Engineer: The target is a DRBM domain-containing protein from Colletotrichum, possibly just one domain of it: MSASSYNSQAGTWQERLKDACREANIHPPVFQIVSDRRGGRTAWSSRVTVHGRTLSARFWYDGKNINNAKEDAAEMALNYLTGSNPSWSGSYKST

The starting design is a 93-residue minibinder: ARQRQQQRRDDLEEIRILQQQQQENLRAIRQHPGNPEAVRQYQSYQQYIQNRIRAIQSGGPAPPPPAPAPAPDRWWRRADDDDDDDDDLLLLD

Co-folded model of the target and the binder:
Amino acid sequence: MSASSYNSQAGTWQERLKDACREANIHPPVFQIVSDRRGGRTAWSSRVTVHGRTLSARFWYDGKNINNAKEDAAEMALNYLTGSNPSWSGSYKST
Amino acid sequence: ARQRQQQRRDDLEEIRILQQQQQENLRAIRQHPGNPEAVRQYQSYQQYIQNRIRAIQSGGPAPPPPAPAPAPDRWWRRADDDDDDDDDLLLLD
């Protein structure tokens, strides 16, 4: 399937983040893709807003990997949720 | 001339991708009403998209991405580059 790389047994970071927000009864994550033009090529990244906080991906990606930018941002947001709120431990802390 | 054609195609694709994200965010607002932060983010992102479109159409300097964003030199690089993924942005070895 088109999402096979993140359709694995552990689920994608985006899916885990969405599930964590639902289980915590907070609003679902809001993603924003951003672009930057560099030497005739476009670099892409993403940020995500969760529970009033906006987290950014760590890196810039090429256009083939925009979904990886969203995964990067989702990983940062999930780490924020689980790391700053230990009471949110549980099923979404698998890795 | 051909370089200009390719740049215009890339520009249109960039605009399309940004606008598609904005449509997804609008749908999410409608499906989950009562989230004022999502509305504020939608409005801020609309401004960013319009500024980006204006820069693309004029050929002028692109506005910086809104904060937070990765530092400009933080390019993603797979630890195993054996995926046969020839990223144009990673050809600078």

Where do they meet?

Analyst: Mainly along the target's strands, from Val30 to Arg38 and around Trp44, and at its loop around Trp60. The binder's first two helices and a long proline-rich loop cover this surface. Every structure here is a computer model, and every effect on binding is predicted from those models, not measured.

Engineer: Step one is Glu14Lys, in the binder's first helix. The glutamate hydrogen-bonds to target Ser35, rests against Trp44 and forms a salt bridge with Arg37.

Analyst: The predicted loss is large, and no reliable binding mode emerges. A positive lysine is probably repelled by target Arg37.

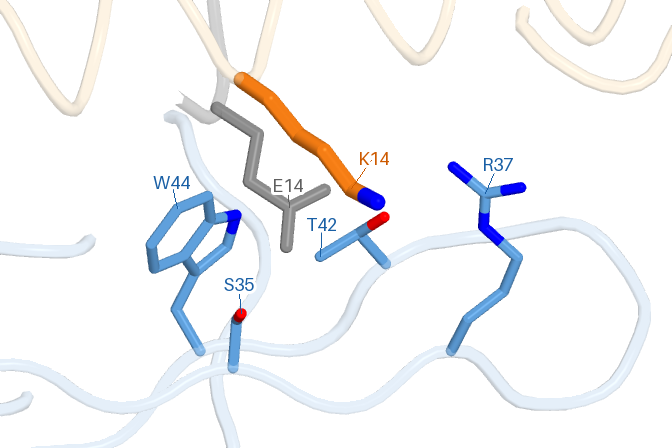
Glu14Lys near target Ser35, Arg37 and Trp44, with the old side chain gray, the new one orange and target residues blue. Each close-up shows one of several predicted models, with close polar atoms joined by dashes; the discussion ignores those that don't recur across predictions.

Engineer: What about His32Leu? This binder loop histidine leans on target Pro28.

Analyst: That is a predicted loss. Leucine touches target His27 instead, and binder Gln21 gives up its hydrogen bonds to the target's Phe31 backbone and Lys70. The change may unsettle the first helix.

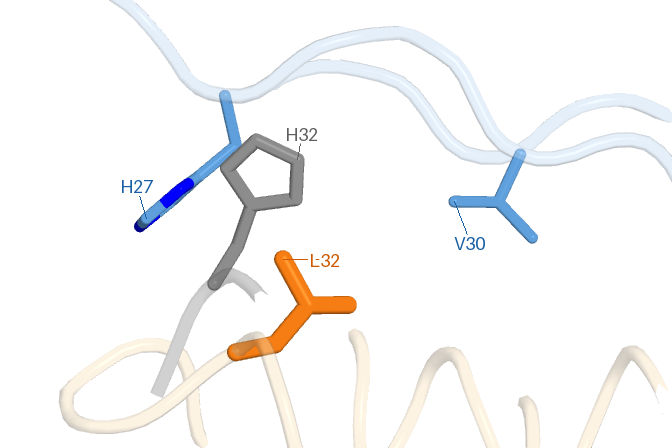
His32Leu near target His27 and Val30, with the old binder laid onto the new pose.

Engineer: Ser44Gly alters a second-helix residue with no lasting target contact.

Analyst: A loss is predicted. Glycine makes no contact either, and although hydrogen bonds appear elsewhere, binder Gln21 loses its bond to target Phe31. Glycine's flexibility may weaken the helix.

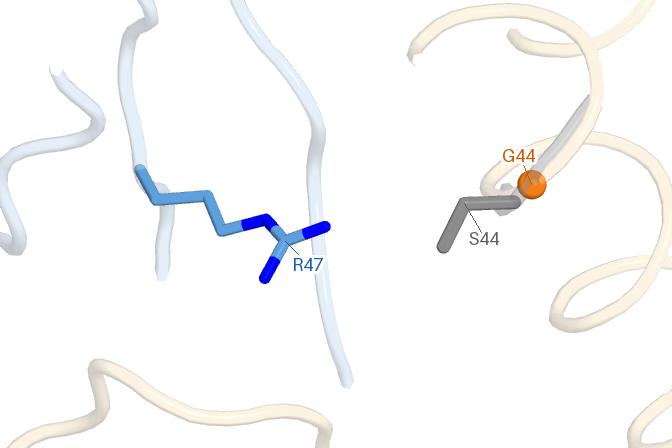
Ser44Gly near target Arg47.

Engineer: Glu24Trp replaces the first helix's salt-bridge partner for target Lys70.

Analyst: It brings a large predicted loss, with no dependable pose. Tryptophan cannot balance the lysine's charge, and its bulk may be hard to accommodate.

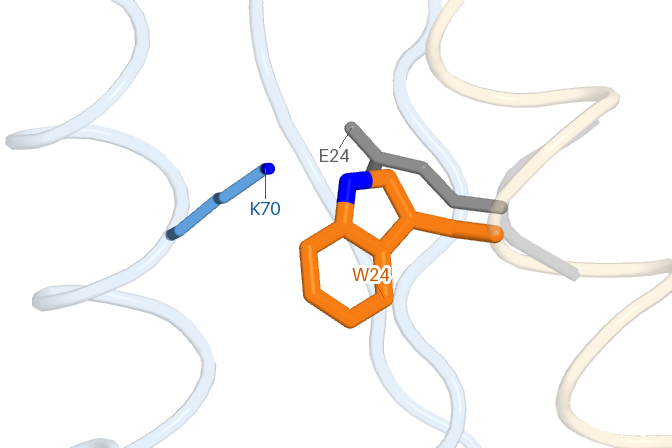
Glu24Trp near target Lys70.

Engineer: Next, Glu14Ser comes with Leu89Met. Glu14 meets target Ser35, Arg37 and Trp44, while Leu89, in the third helix, has no regular contact.

Analyst: Together they give a predicted loss. The binder shifts, and Ser14 bonds to target Thr42, keeping Trp44 but losing Ser35 and Arg37. Met89 stays off the interface. Serine's short reach is a plausible cause, but neither change is isolated.

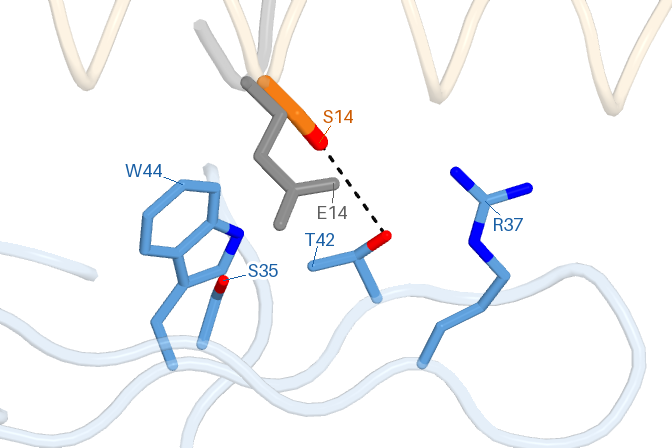
Glu14Ser near target Ser35, Arg37, Thr42 and Trp44.

Engineer: And Tyr45Lys? This second-helix tyrosine lies against target Gln32 and Ile33 and hydrogen-bonds to the Ile33 backbone.

Analyst: The prediction is a large loss, without a credible docked arrangement. A flexible, charged chain probably cannot replace a ring that both covers the strand and positions a hydroxyl at its edge.

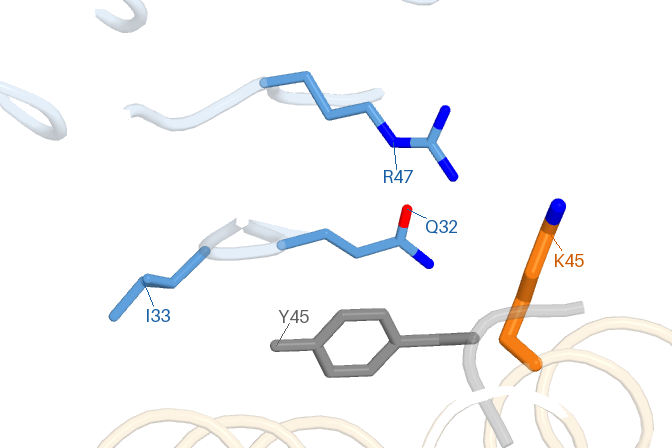
Tyr45Lys near target Gln32, Ile33 and Arg47, with the variant laid onto the earlier pose.

Engineer: Trp75Tyr is in the long loop, where tryptophan touches target Arg38, Ala43, Trp60 and Tyr61.

Analyst: This is a predicted gain, and it becomes the incumbent, the design that further changes build on. Tyrosine keeps only Trp60 in this model. Binder Leu18 picks up target Ile33, while binder Arg52 loses its bond to Ser35. The smaller ring may seat more easily, though the contacts don't clearly explain the gain.

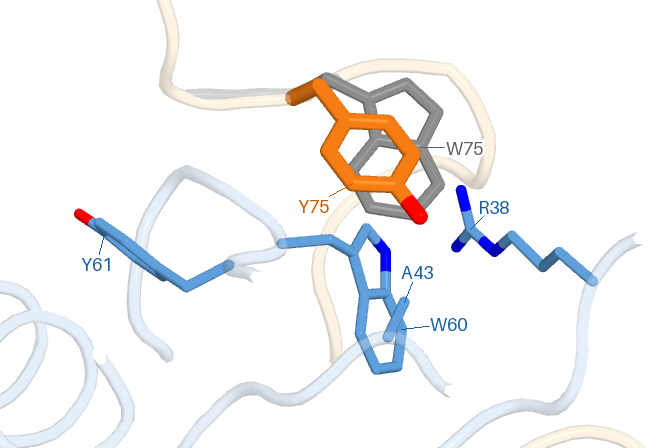
Trp75Tyr among target Arg38, Ala43, Trp60 and Tyr61.

Engineer: How does Glu14Asp fare? In the incumbent, Glu14 bonds to target Ser35 and touches Trp44.

Analyst: It suffers a large predicted loss. Aspartate keeps Trp44 but trades Ser35 for Thr42. The pose moves, and binder Pro65 and Pro68 shed contacts. A chain one carbon shorter seems to favor a different seating.

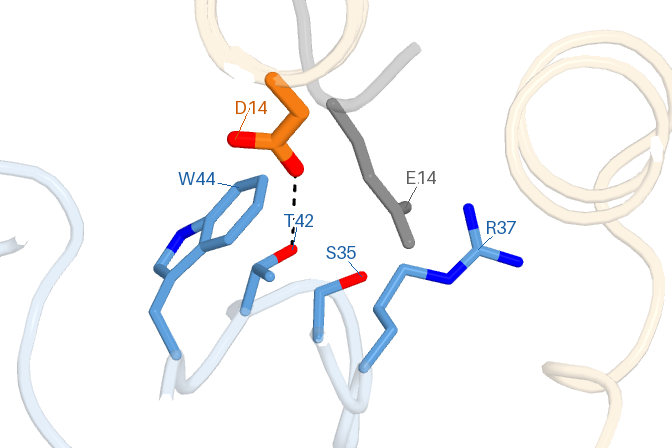
Glu14Asp near target Ser35, Arg37, Thr42 and Trp44.

Engineer: Ile17Leu arrives with Asp82Tyr. Ile17, in the first helix, sits against target Trp44 and Ile66. Asp82, in the third, only grazes target Lys64.

Analyst: The pair yields a predicted gain and joins Tyr75 in the new incumbent. Leu17 keeps Trp44 but not Ile66, and Tyr82 has no persistent contact. Leucine generally suits helices better than isoleucine, which may help, but neither change can be credited alone.

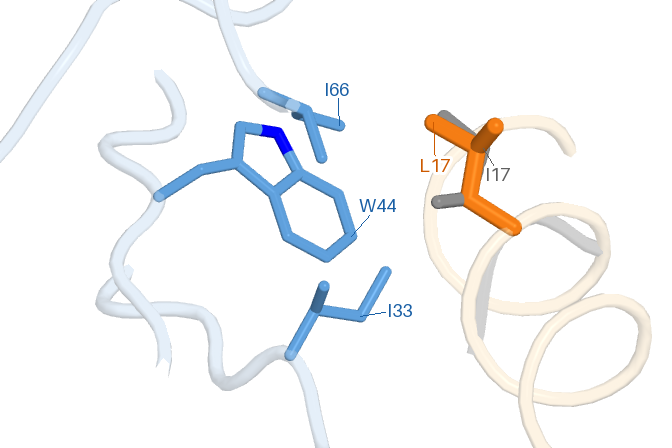
Ile17Leu near target Ile33, Trp44 and Ile66.

Engineer: Glu14Asp now goes into this incumbent, where Glu14 engages target Ser35, Trp44 and Arg37.

Analyst: Again the predicted loss is large. Aspartate retains the Arg37 salt bridge, yet swaps Ser35 for Thr42 as the binder shifts. So charge alone appears insufficient, and glutamate's length probably matters too.

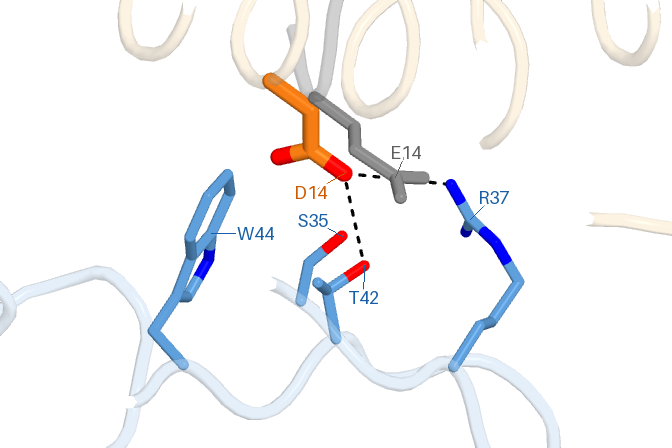
Glu14Asp beside target Ser35, Arg37, Thr42 and Trp44.

Engineer: Pro68Gly changes a long-loop proline that rests on target Thr54 and Ser56.

Analyst: A large loss is predicted. Glycine makes a backbone hydrogen bond to target Ser56, but the ring's contacts vanish. Proline probably also stiffens the loop, reducing the cost of ordering it against the target.

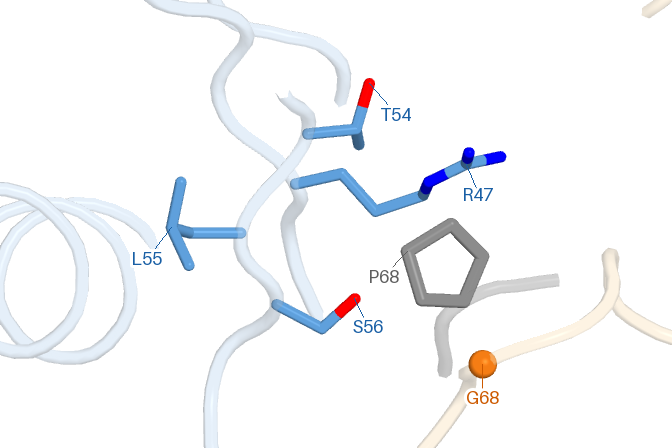
Pro68Gly near target Arg47, Thr54, Leu55 and Ser56.

Engineer: What of Ile49Tyr? This second-helix isoleucine makes no consistent target contact.

Analyst: It comes out as a predicted loss. Tyrosine hydrogen-bonds to target Gln32 and the Ile33 backbone, but the pose shifts and binder Glu14, Leu18 and Gln21 lose packing. The ring may win its contacts by displacing the first helix.

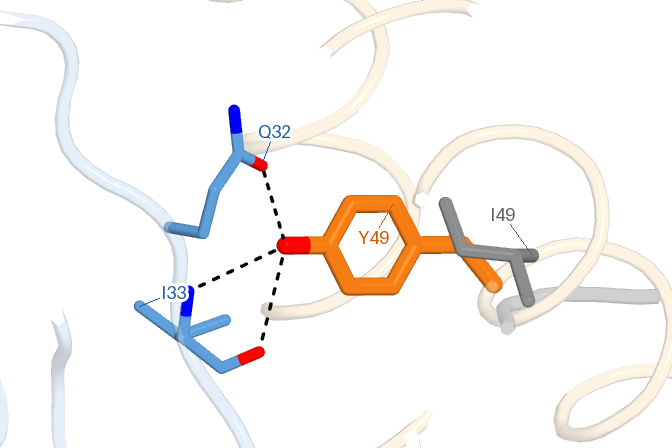
Ile49Tyr near target Gln32 and Ile33.

Engineer: Gly34Arg is paired with Glu37Lys. Binder Gly34, in a loop, brushes target His27. Binder Glu37, in the second helix, touches target Thr49 and bonds to the Gly52 backbone.

Analyst: They produce a large predicted loss. Neither new side chain holds on to the target, and binder Glu14 loses target Ser35. Added positive charge may suit this arginine-rich target poorly, or the loop may need glycine. The pairing leaves that open.

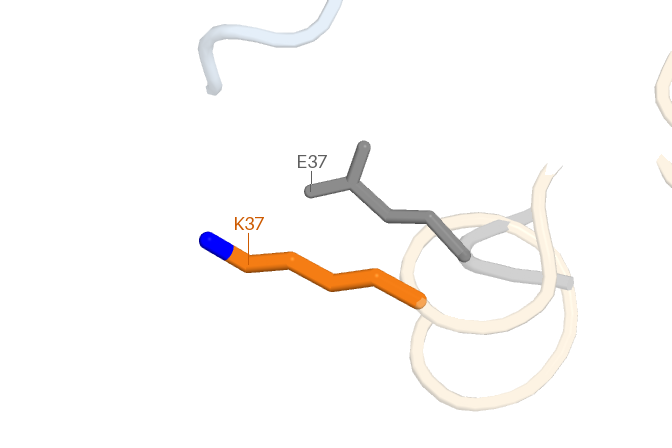
Glu37Lys, with the old binder laid onto the new pose and no target residue close enough to draw.

Engineer: Asp84Glu lengthens a third-helix residue that lacks a stable target contact.

Analyst: The prediction is essentially unchanged, so the incumbent stays. Glutamate also remains off the interface, and keeping the charge there probably disturbs little.

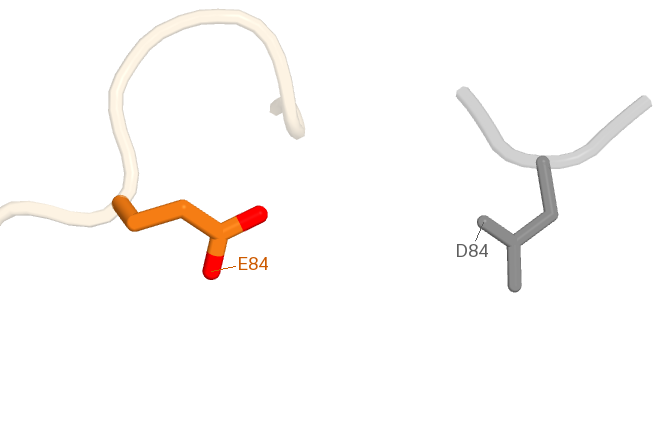
Asp84Glu, with the old binder laid onto the new pose and no target residue near enough to draw.

Engineer: Pro72Leu alters a long-loop residue whose backbone bonds to target Arg38.

Analyst: The result is a predicted loss. Leucine preserves that bond and touches target Trp60, while binder Ala69 loses its own Trp60 contact. Proline's rigidity may be worth more than the added hydrophobic surface.

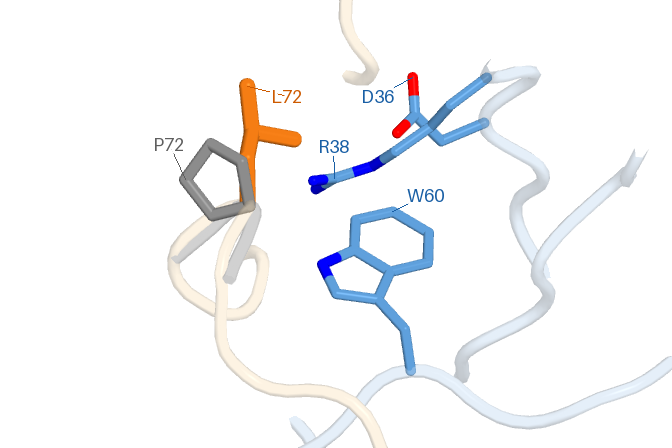
Pro72Leu near target Asp36, Arg38 and Trp60.

Engineer: Now take Glu37His with Pro66Glu. Binder Glu37 meets target Thr49 and Gly52, and binder Pro66 lies against target Val34 and Arg47.

Analyst: That combination is a large predicted loss. His37 merely touches target Gly52, Glu66 finds no partner, and other loop prolines lose contacts as the pose moves. Losing either the hydrogen bond or the proline ring could be responsible.

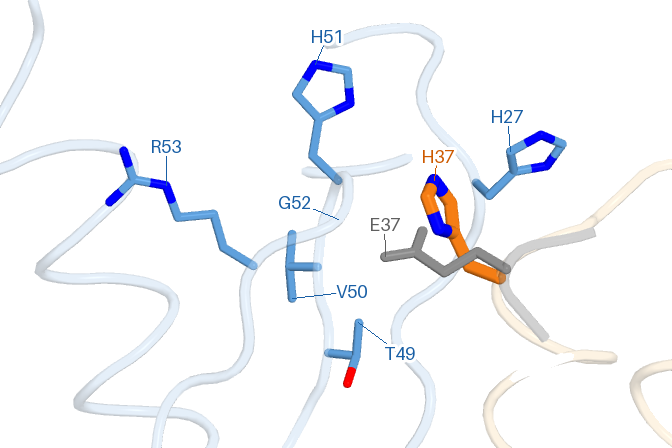
Glu37His near target His27, Thr49, Gly52 and Arg53.

Engineer: And Arg52Phe with Ala67Gly? Binder Arg52, in the second helix, sits near the like charge of target Arg37. The backbone of binder Ala67 bonds to target Arg47.

Analyst: A large predicted loss follows. Phe52 removes the charge clash and touches target Ser35, but binder Glu14 moves from Ser35 to Thr42. Gly67 loses the Arg47 bond. Crowding by the ring, a looser loop or both could explain it.

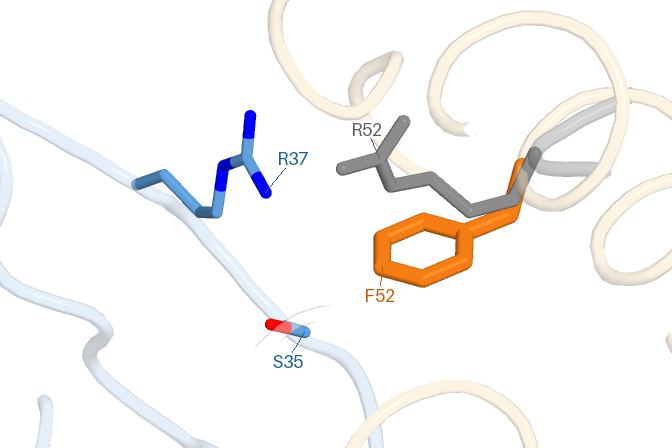
Arg52Phe near target Ser35 and Arg37.

Engineer: Which design is best overall?

Analyst: The incumbent carrying Ile17Leu, Trp75Tyr and Asp82Tyr shows a large predicted gain over the start, with a confidently modelled interface. In its final model, Tyr75 also touches and hydrogen-bonds to target Arg38. Its sequence is: ARQRQQQRRDDLEEIRLLQQQQQENLRAIRQHPGNPEAVRQYQSYQQYIQNRIRAIQSGGPAPPPPAPAPAPDRYWRRADDYDDDDDDLLLLD

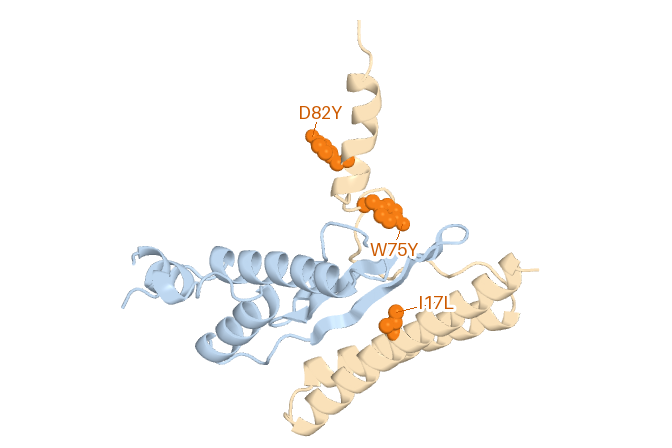
The final complex, with the target pale blue, the binder pale orange and side chains that differ from the start as orange spheres.

Engineer: What does this target want from a binder?

Analyst: The predictions favor glutamate at binder position 14, with the reach for target Ser35 and the charge for Arg37. They also favor Glu24 opposite target Lys70, and Tyr45 against the target's Gln32 and Ile33. Hydrophobic residues at binder positions 17 and 18 cover target Trp44, while binder Gln21 bonds to the target's strand edge.

In the long loop, they favor prolines at 68 and 72, tyrosine over tryptophan at 75, and backbone bonds to target Arg47 and Trp60. Binder Glu37 and Pro66 look worth keeping, though the evidence comes only from paired changes.

They disfavor lysine at these contact positions, glycine in the second helix or proline-rich loop, and bulky additions that gain local contacts while pulling binder Glu14 and Gln21 off their partners.